# Substitutions in a minibinder against a Citrobacter secretion chaperone

The target is a type III secretion system chaperone from Citrobacter.

Target sequence: MDSSTHSTLLLERLFSAYGSPGFTESAENQYILETDNILFYFFDEPEQSELYIQADVAEYTATETTEALIALLKMNHLWDATEGGIIGLSVENNAFTYTYKIQYPLAESDDYDEYLIDLLPEIIRCIQYARSKLSDF

The site on the target spans loop residues from His77 to Gly84, a strand carrying Tyr100 to Gln103, the loop after it, and an acidic helix face running from Tyr112 to Arg125. The binder is a helical miniprotein of 94 residues.

Starting binder: GYHLPPSLRKELTEIQARHLKRLAEEAGVSEAQLEAAEEVLREAVDWALDKFSSAGQVPHFLFRARRRLVKKAKKGLSTVEEFRASMEEMEASQ

Predicted complex (target, then binder):
């Protein structure tokens, strides 16, 4: 199975589950899914055998409290609340971001059927939790 | 391996167990099945940290491990020995 087939299998299953069978690229090797008030970008990097999931968590306004920033750092610690993703800050884009990297091939072929379907709800939960911490402080 | 001092290995293991418990409760897994699966997950954390040298590989494997344990519990596995055999099968495929 070549690199482009891995990402296609993962994304086709996910997009079909969200009512978007036959998804199309929004740009070369880029796909977009909006759900639960989150805009997800998927970047396929076939030469590295990687698929990146990226979403904006919230706008960075430079008015965030220290407590809010500490809460986000605690989420990253040992992936406590990120499921293996990373919460970052893009000052250039004025955004807190979530990024998750998938390396393929997956060890079992059945993982392609359910991996993202099982994972994306957990990523959504992580992003919603991060948003709530930014609101709370 | 991905080298963590003992206190951080323990902390990672506790984090993983908390996530397994949440996933198992959502899936309706029994307390006895959870206790058995949890013991095997603790072994899998140590295995993953010894096996992989990349920070990204560890959480990816552990997400798959938790998913597998809950899936097997839903199919009827209930003992440490059964969960361990299933986990060893997954580990051998890495």
């Amino acid at each position: 199975m070549d690199s482009s087939t891995h990402s296609t299998l993962l994304l086709e299953r996910l997009f079909s589950a969200y009512g978007s069978p036959g998804f199309t690229e929004s740009a070369e090797n880029q796909y977009i899914l909006e759900t639960d008030n989150i805009l997800f970008y998927f970047f396929d990097e076939p030469e590295q055998s990687e698929l990146y999931i990226q979403a904006d968590v919230a706008e960075y306004t430079a008015t965030e409290t220290t407590e809010a920033l500490i809460a986000l750092l605690k989420m990253n610690h040992l992936w406590d609340a990120t499921e293996g993703g990373i919460i970052g800050l893009s000052v250039e884009n004025n955004a807190f971001t979530y990024t998750y990297k998938i390396q393929y091939p997956l060890a079992e072929s059945d993982d392609y059927d359910e991996y993202l379907i099982d994972l994306l709800p957990e990523i959504i939960r992580c992003i919603q939790y991060a948003r709530s911490k930014l609101s709370d402080f | 391996g991905y080298h963590l001092p003992p206190s951080l290995r323990k902390e990672l293991t506790e984090i993983q167990a908390r996530h397994l418990k949440r996933l198992a409760e959502e899936a309706g897994v029994s307390e006895a099945q959870l206790e058995a699966a949890e013991e095997v997950l603790r072994e899998a954390v140590d295995w993953a940290l010894d096996k992989f040298s990349s920070a990204g590989q560890v959480p990816h494997f552990l997400f798959r491990a938790r998913r597998r344990l809950v899936k097997k519990a839903k199919k009827g596995l209930s003992t440490v020995e059964e969960f361990r055999a299933s986990m060893e099968e997954m580990e051998a495929s890495q």

All structures and binding effects described here come from computation, and none has been measured. Each variant makes one substitution in the current lead, the best design up to that point, and is compared with it.

## 1. Leu8Pro

Leu8Pro ranks lower than the starting design, which remains the current lead. Leu8, in binder helix 1, only grazes target His77 and Leu78, and proline still grazes Leu78. So little contact changes that the likelier cause is proline disturbing the helix backbone.

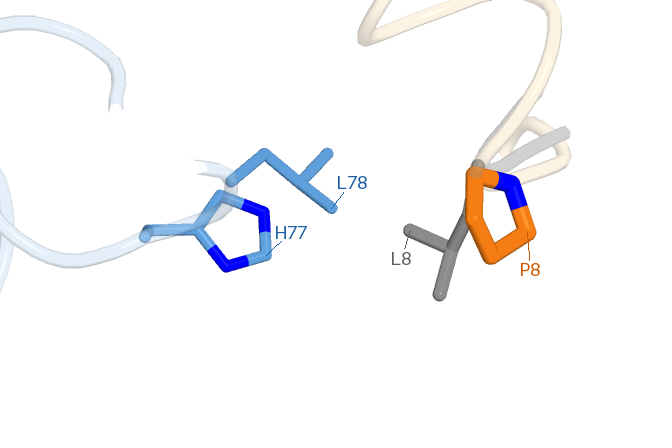
Leu8Pro, with the old side chain in gray, the new one in orange, and target His77 and Leu78 in blue. Only one of the repeated predictions is pictured each time, with dashes for its possible hydrogen bonds; the text counts only contacts that most of the models share.

## 2. Phe63Lys

Phe63Lys is expected to hurt binding and is dropped. From helix 3, the phenylalanine lies against target Tyr115, Asp118 and Leu119, whereas lysine rests on Glu122. Binder Arg22 also loses its salt bridges to target Glu83 and Glu122. Despite the surrounding acids, this patch seems to suit a nonpolar ring better than a positive charge.

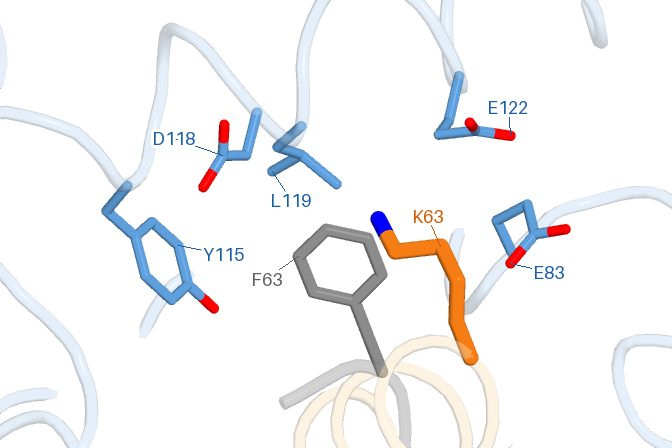
Phe63Lys with target Glu83, Tyr115, Asp118, Leu119 and Glu122.

## 3. Gly56His

With Gly56His, predicted binding is improved, and this variant becomes the current lead. Glycine, at the start of helix 3, has no lasting contact with the target, while histidine lies against target Lys101. The added surface probably accounts for the gain, which comes even though binder Arg22 loses its salt bridge to target Glu83.

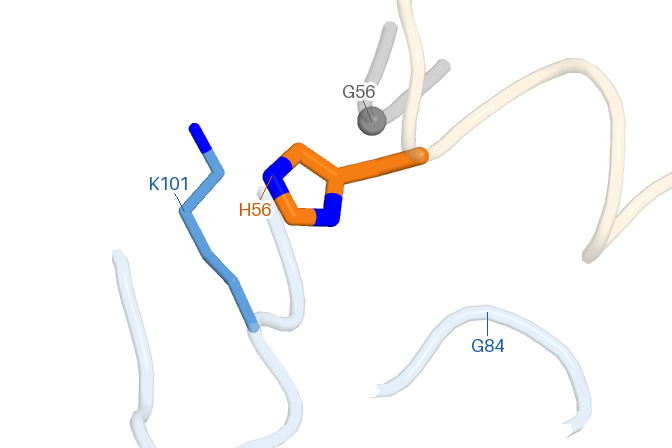
Gly56His with target Gly84 and Lys101.

## 4. Arg64Asn

Arg64Asn leaves predicted binding essentially unchanged and is not kept. In the current lead, this helix 3 arginine hydrogen bonds to target Ser109, while the shorter asparagine only brushes Tyr115. Binder Phe63 and Arg67 gain packing against that target tyrosine, which may offset the missing bond.

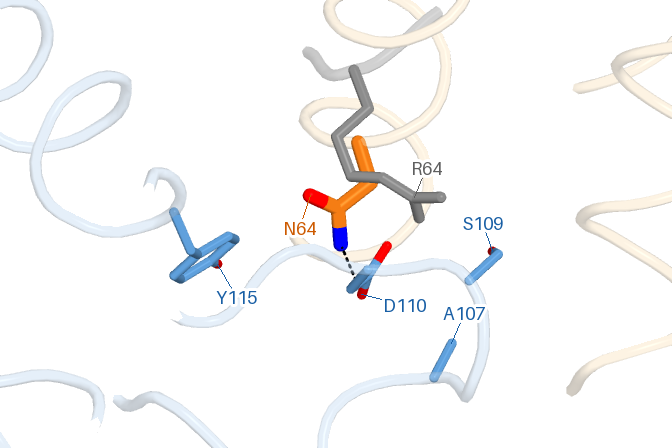
Arg64Asn with target Ala107, Ser109, Asp110 and Tyr115.

## 5. Glu11Tyr

Glu11Tyr ranks about level with the current lead, so glutamate stays. On helix 1, it hydrogen bonds to target His77 and touches Leu78. Tyrosine lies against both and bonds to target Asp80, but binder Ile15 loses its contact with target Leu78. The result looks like an even trade.

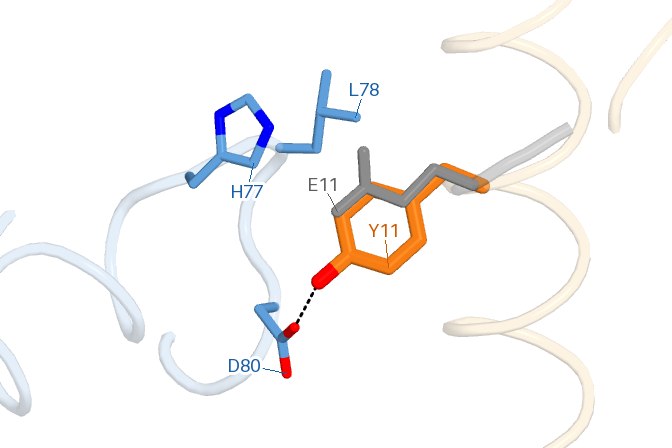
Glu11Tyr with target His77, Leu78 and Asp80.

## 6. Arg64Glu

Arg64Glu is computed to be neutral and is set aside. The hydrogen bond to target Ser109 gives way to packing against Tyr115, and binder Arg67 picks up a salt bridge to target Asp111. With both asparagine and a charge reversal tolerated, the current lead appears to depend little on Arg64.

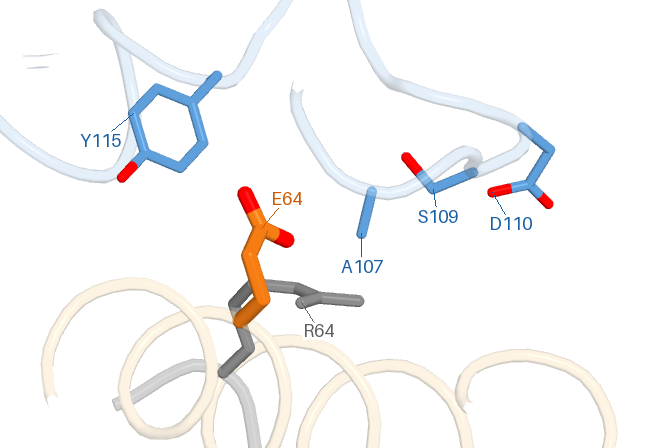
Arg64Glu with target Ala107, Ser109, Asp110 and Tyr115.

## 7. Ala55Val

Ala55Val is expected neither to help nor to hurt, and alanine is retained. This binder loop residue hydrogen bonds through its backbone to target Trp79, which valine merely skims. A salt bridge forms between binder Arg64 and target Asp111, but the larger side chain finds little to cover.

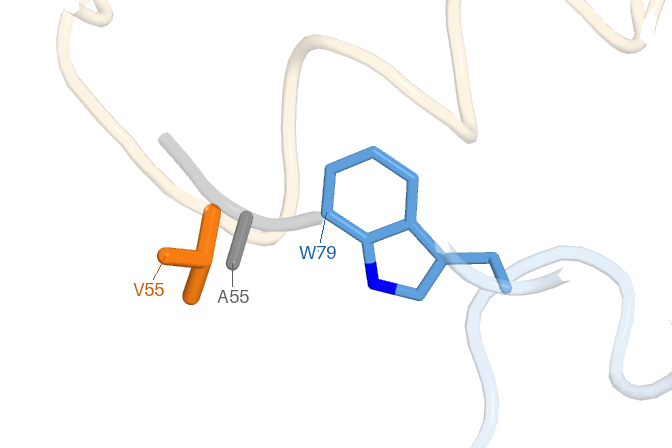
Ala55Val beside target Trp79.

## 8. Arg67Lys

Predicted binding is about the same with Arg67Lys, which is not adopted. On helix 3, lysine keeps the arginine's packing against target Asp118 but loses the salt bridge. New contacts from binder Arg64 to target Asp111 and from binder Ser93 to target Glu108 may compensate.

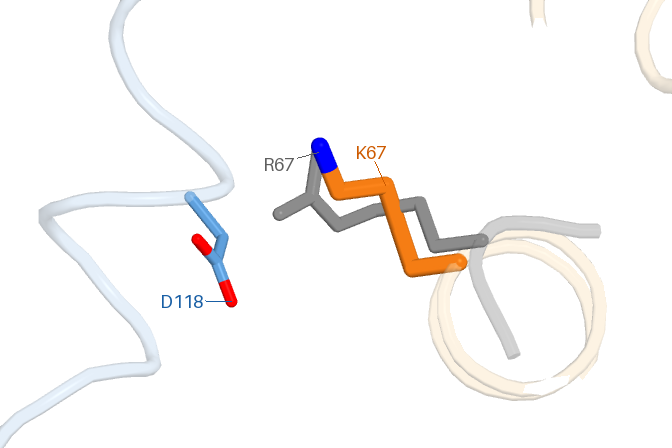
Arg67Lys beside target Asp118.

## 9. Gln94Phe

Gln94Phe makes no clear difference to the ranking, and the current lead stands. The binder's last residue goes from a glancing touch on target Ala107 to packing against it, and binder Ser93 gains a hydrogen bond to target Ser109. The contacts do not explain why these additions bring no benefit.

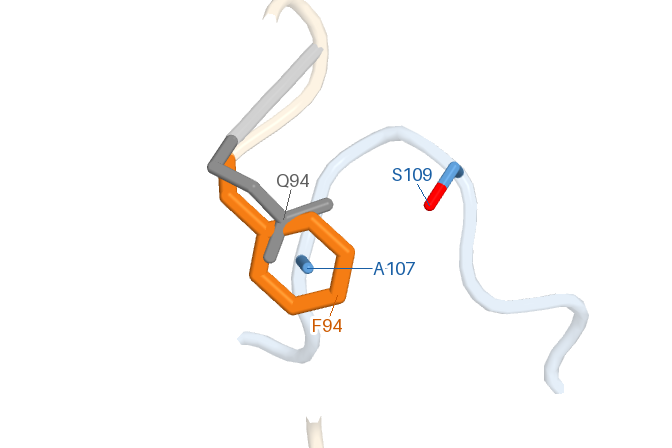
Gln94Phe with target Ala107 and Ser109.

## 10. Pro59Phe

Pro59Phe ranks far lower and is discarded. Early in helix 3, proline sits against target Trp79 and Gly84. Phenylalanine keeps both contacts and adds target Glu83, while binder Leu4 and Val58 come away from target Leu78 and Trp79, respectively. The large, rigid ring may be too bulky for this spot.

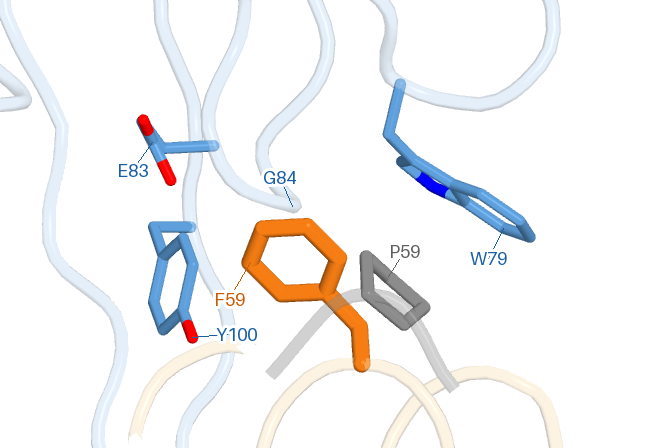
Pro59Phe with target Trp79, Glu83, Gly84 and Tyr100.

## 11. Arg66Ser

Arg66Ser is computed to be unfavorable, so arginine stays. It reaches from helix 3 to form a salt bridge with target Glu83, whereas serine makes no consistent contact. Binder His60 also loses its hydrogen bond to target Tyr115. The missing charge pair is a likely cause, and new contacts with target Tyr112 and Glu122 do not make up the difference.

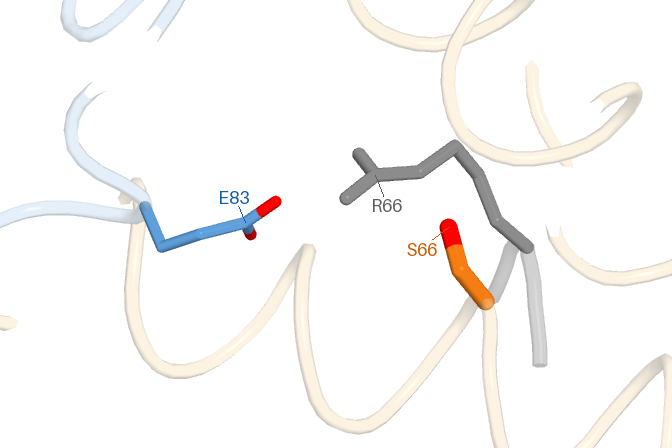
Arg66Ser beside target Glu83.

## 12. Leu12Ser

Predicted binding is sharply reduced by Leu12Ser, and the variant is dropped. This helix 1 leucine nestles against target Leu78 and Trp79. Serine gives up both for a hydrogen bond to target Asp80, apparently a poor exchange for covering two large hydrophobic side chains.

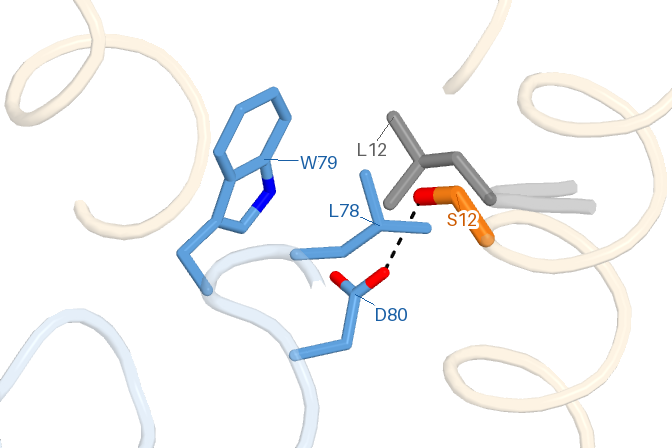
Leu12Ser with target Leu78, Trp79 and Asp80.

## 13. Arg67Met

Arg67Met ranks alongside the current lead without replacing it. Methionine cannot form the salt bridge to target Asp118, but it lies against both that residue and Tyr115. Together with the lysine variant, this suggests that a long side chain can serve here without the bridge.

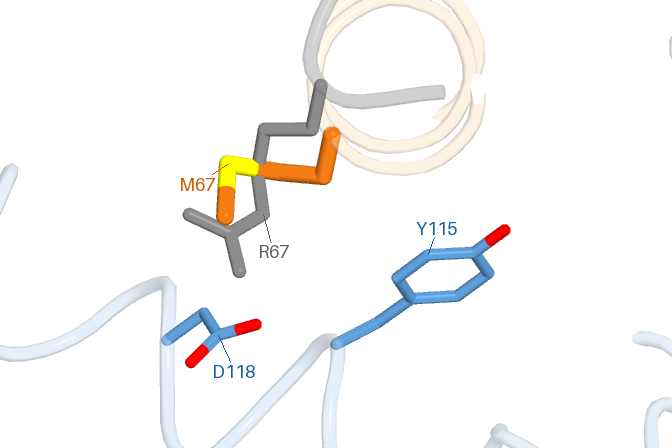
Arg67Met with target Tyr115 and Asp118.

## 14. Ile15Asn

Ile15Asn is expected to hurt and is not carried forward. From helix 1, isoleucine contacts target Leu78 and Asp80. Asparagine hydrogen bonds to the aspartate but leaves the leucine. As at binder position 12, a polar bond seems to be worth less than the nonpolar contact it replaces.

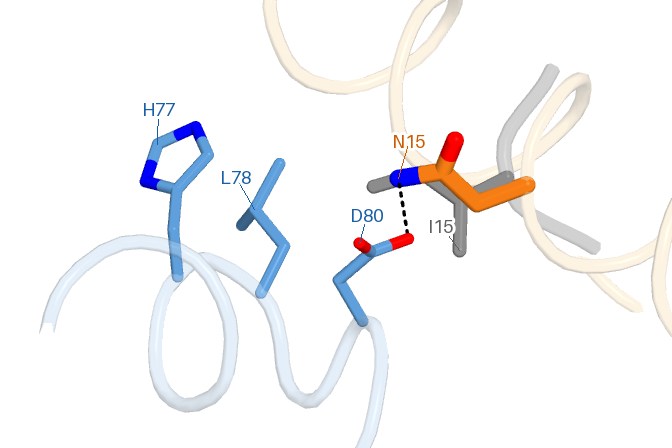
Ile15Asn with target His77, Leu78 and Asp80.

## 15. Pro59Gln

Pro59Gln is computed to be roughly neutral, and proline is kept. Glutamine holds the same contacts with target Trp79 and Gly84. Binder Leu4 and Val58 lose their packing just as they do with phenylalanine, so those losses alone cannot explain the earlier penalty. A slimmer, flexible side chain probably fits where the ring does not.

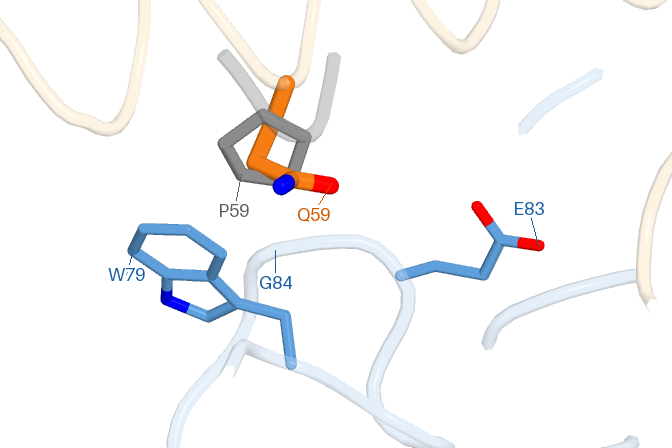
Pro59Gln with target Trp79, Glu83 and Gly84.

## 16. Tyr2Trp

With Tyr2Trp, predicted binding is about unchanged, and tyrosine stays. In the binder's opening loop, it rests on target Trp79, which the larger tryptophan hardly touches. Either this contact contributes little, or new packing between binder His56 and target Gln103 balances its weakening.

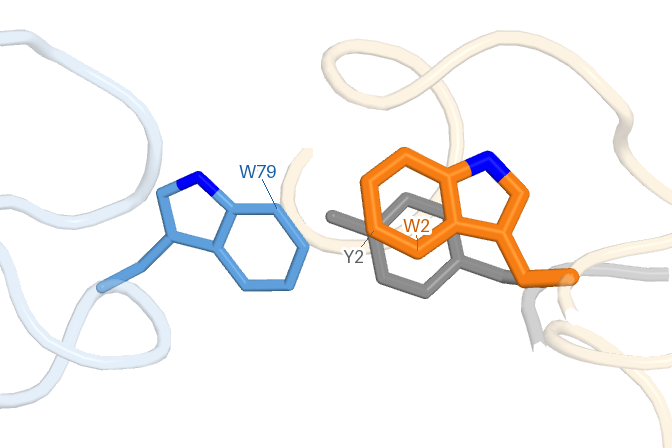
Tyr2Trp beside target Trp79.

## 17. Arg18His

Arg18His ranks lower, leaving the current lead in place. The helix 1 arginine forms a salt bridge with target Asp80, while histidine, shorter and mostly uncharged, finds no stable partner. No other contact changes, which points to the lost bridge as the cause.

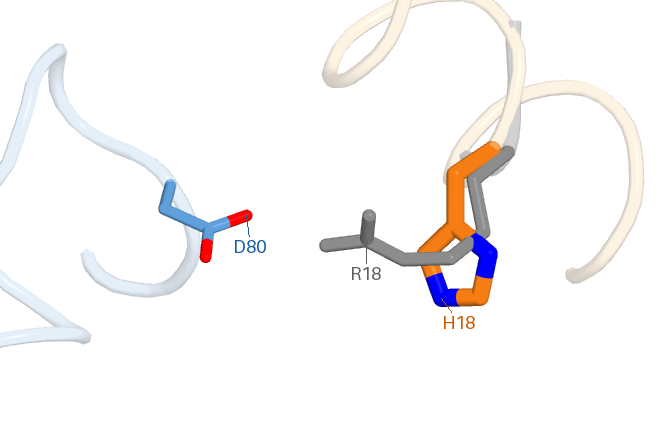
Arg18His beside target Asp80.

## 18. His60Asn

His60Asn is computed to be favorable and joins Gly56His in the current lead. On helix 3, histidine hydrogen bonds to target Tyr100 and Tyr115 and leans on the latter. Asparagine keeps the Tyr100 bond, packs against that ring and bonds to the backbone of target Lys101, while binder Phe63 gains contact with target Tyr115. The compact amide seems well matched to the backbone groups of the target strand.

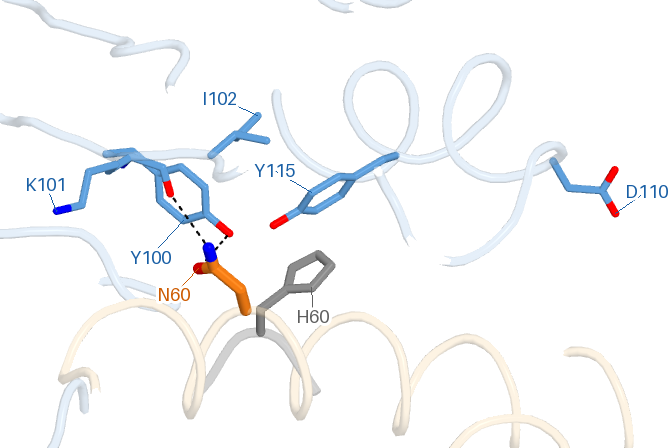
His60Asn with target Tyr100, Lys101, Ile102, Asp110 and Tyr115.

## 19. Ser93Ala

Ser93Ala ranks higher and is carried forward. At the end of helix 4, serine only grazes target Ala107 and Glu108. Alanine settles against both and makes a backbone-to-backbone hydrogen bond with Glu108. Binder Arg64 also gains hydrogen bonds to target Ser109 and the Ala107 backbone. Removing the hydroxyl may let the helix end sit closer to this loop.

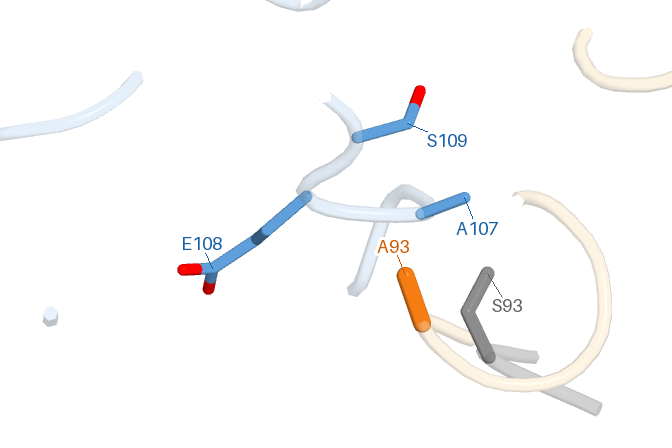
Ser93Ala with target Ala107, Glu108 and Ser109.

## The final design

The best design overall is Gly56His/His60Asn/Ser93Ala. It ranks far higher than the starting binder, and its interface is predicted with confidence.

Final binder: GYHLPPSLRKELTEIQARHLKRLAEEAGVSEAQLEAAEEVLREAVDWALDKFSSAHQVPNFLFRARRRLVKKAKKGLSTVEEFRASMEEMEAAQ

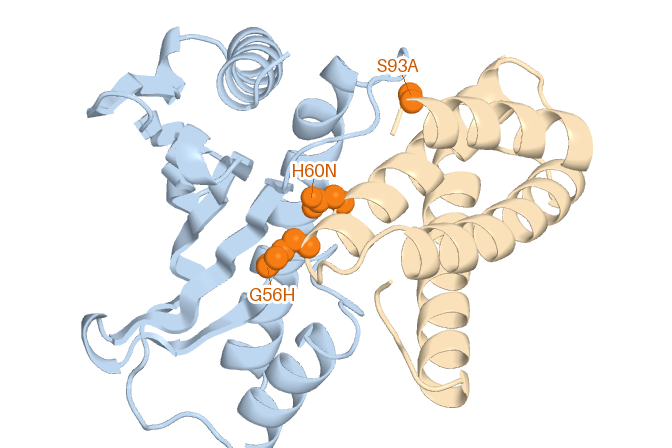
The final complex, with the target in pale blue, the binder in pale orange and the Gly56His/His60Asn/Ser93Ala side chains as orange spheres.

## What this target wants from a binder

The predictions favor nonpolar side chains at two patches: binder Leu12 and Ile15 on the target loop carrying Leu78 and Trp79, and binder Phe63 against target Tyr115 and Leu119. Beside these, they favor long, positive side chains, with binder Arg18 paired to target Asp80 and binder Arg66 to target Glu83.

The computed gains lie along the target's strand and the loop after it. They favor histidine at binder position 56 to cover target Lys101, a small amide at 60 to bond with the strand backbone, and alanine at 93 to approach target Ala107 and Glu108.

The changes to avoid, by these predictions, are proline at binder position 8, small polar residues at 12 or 15, lysine at 63, shorter uncharged residues at 18 or 66, and a bulky ring at 59, where proline or glutamine fits. Binder positions 2, 11, 55, 64, 67 and 94 tolerate the substitutions tried, with no predicted gain.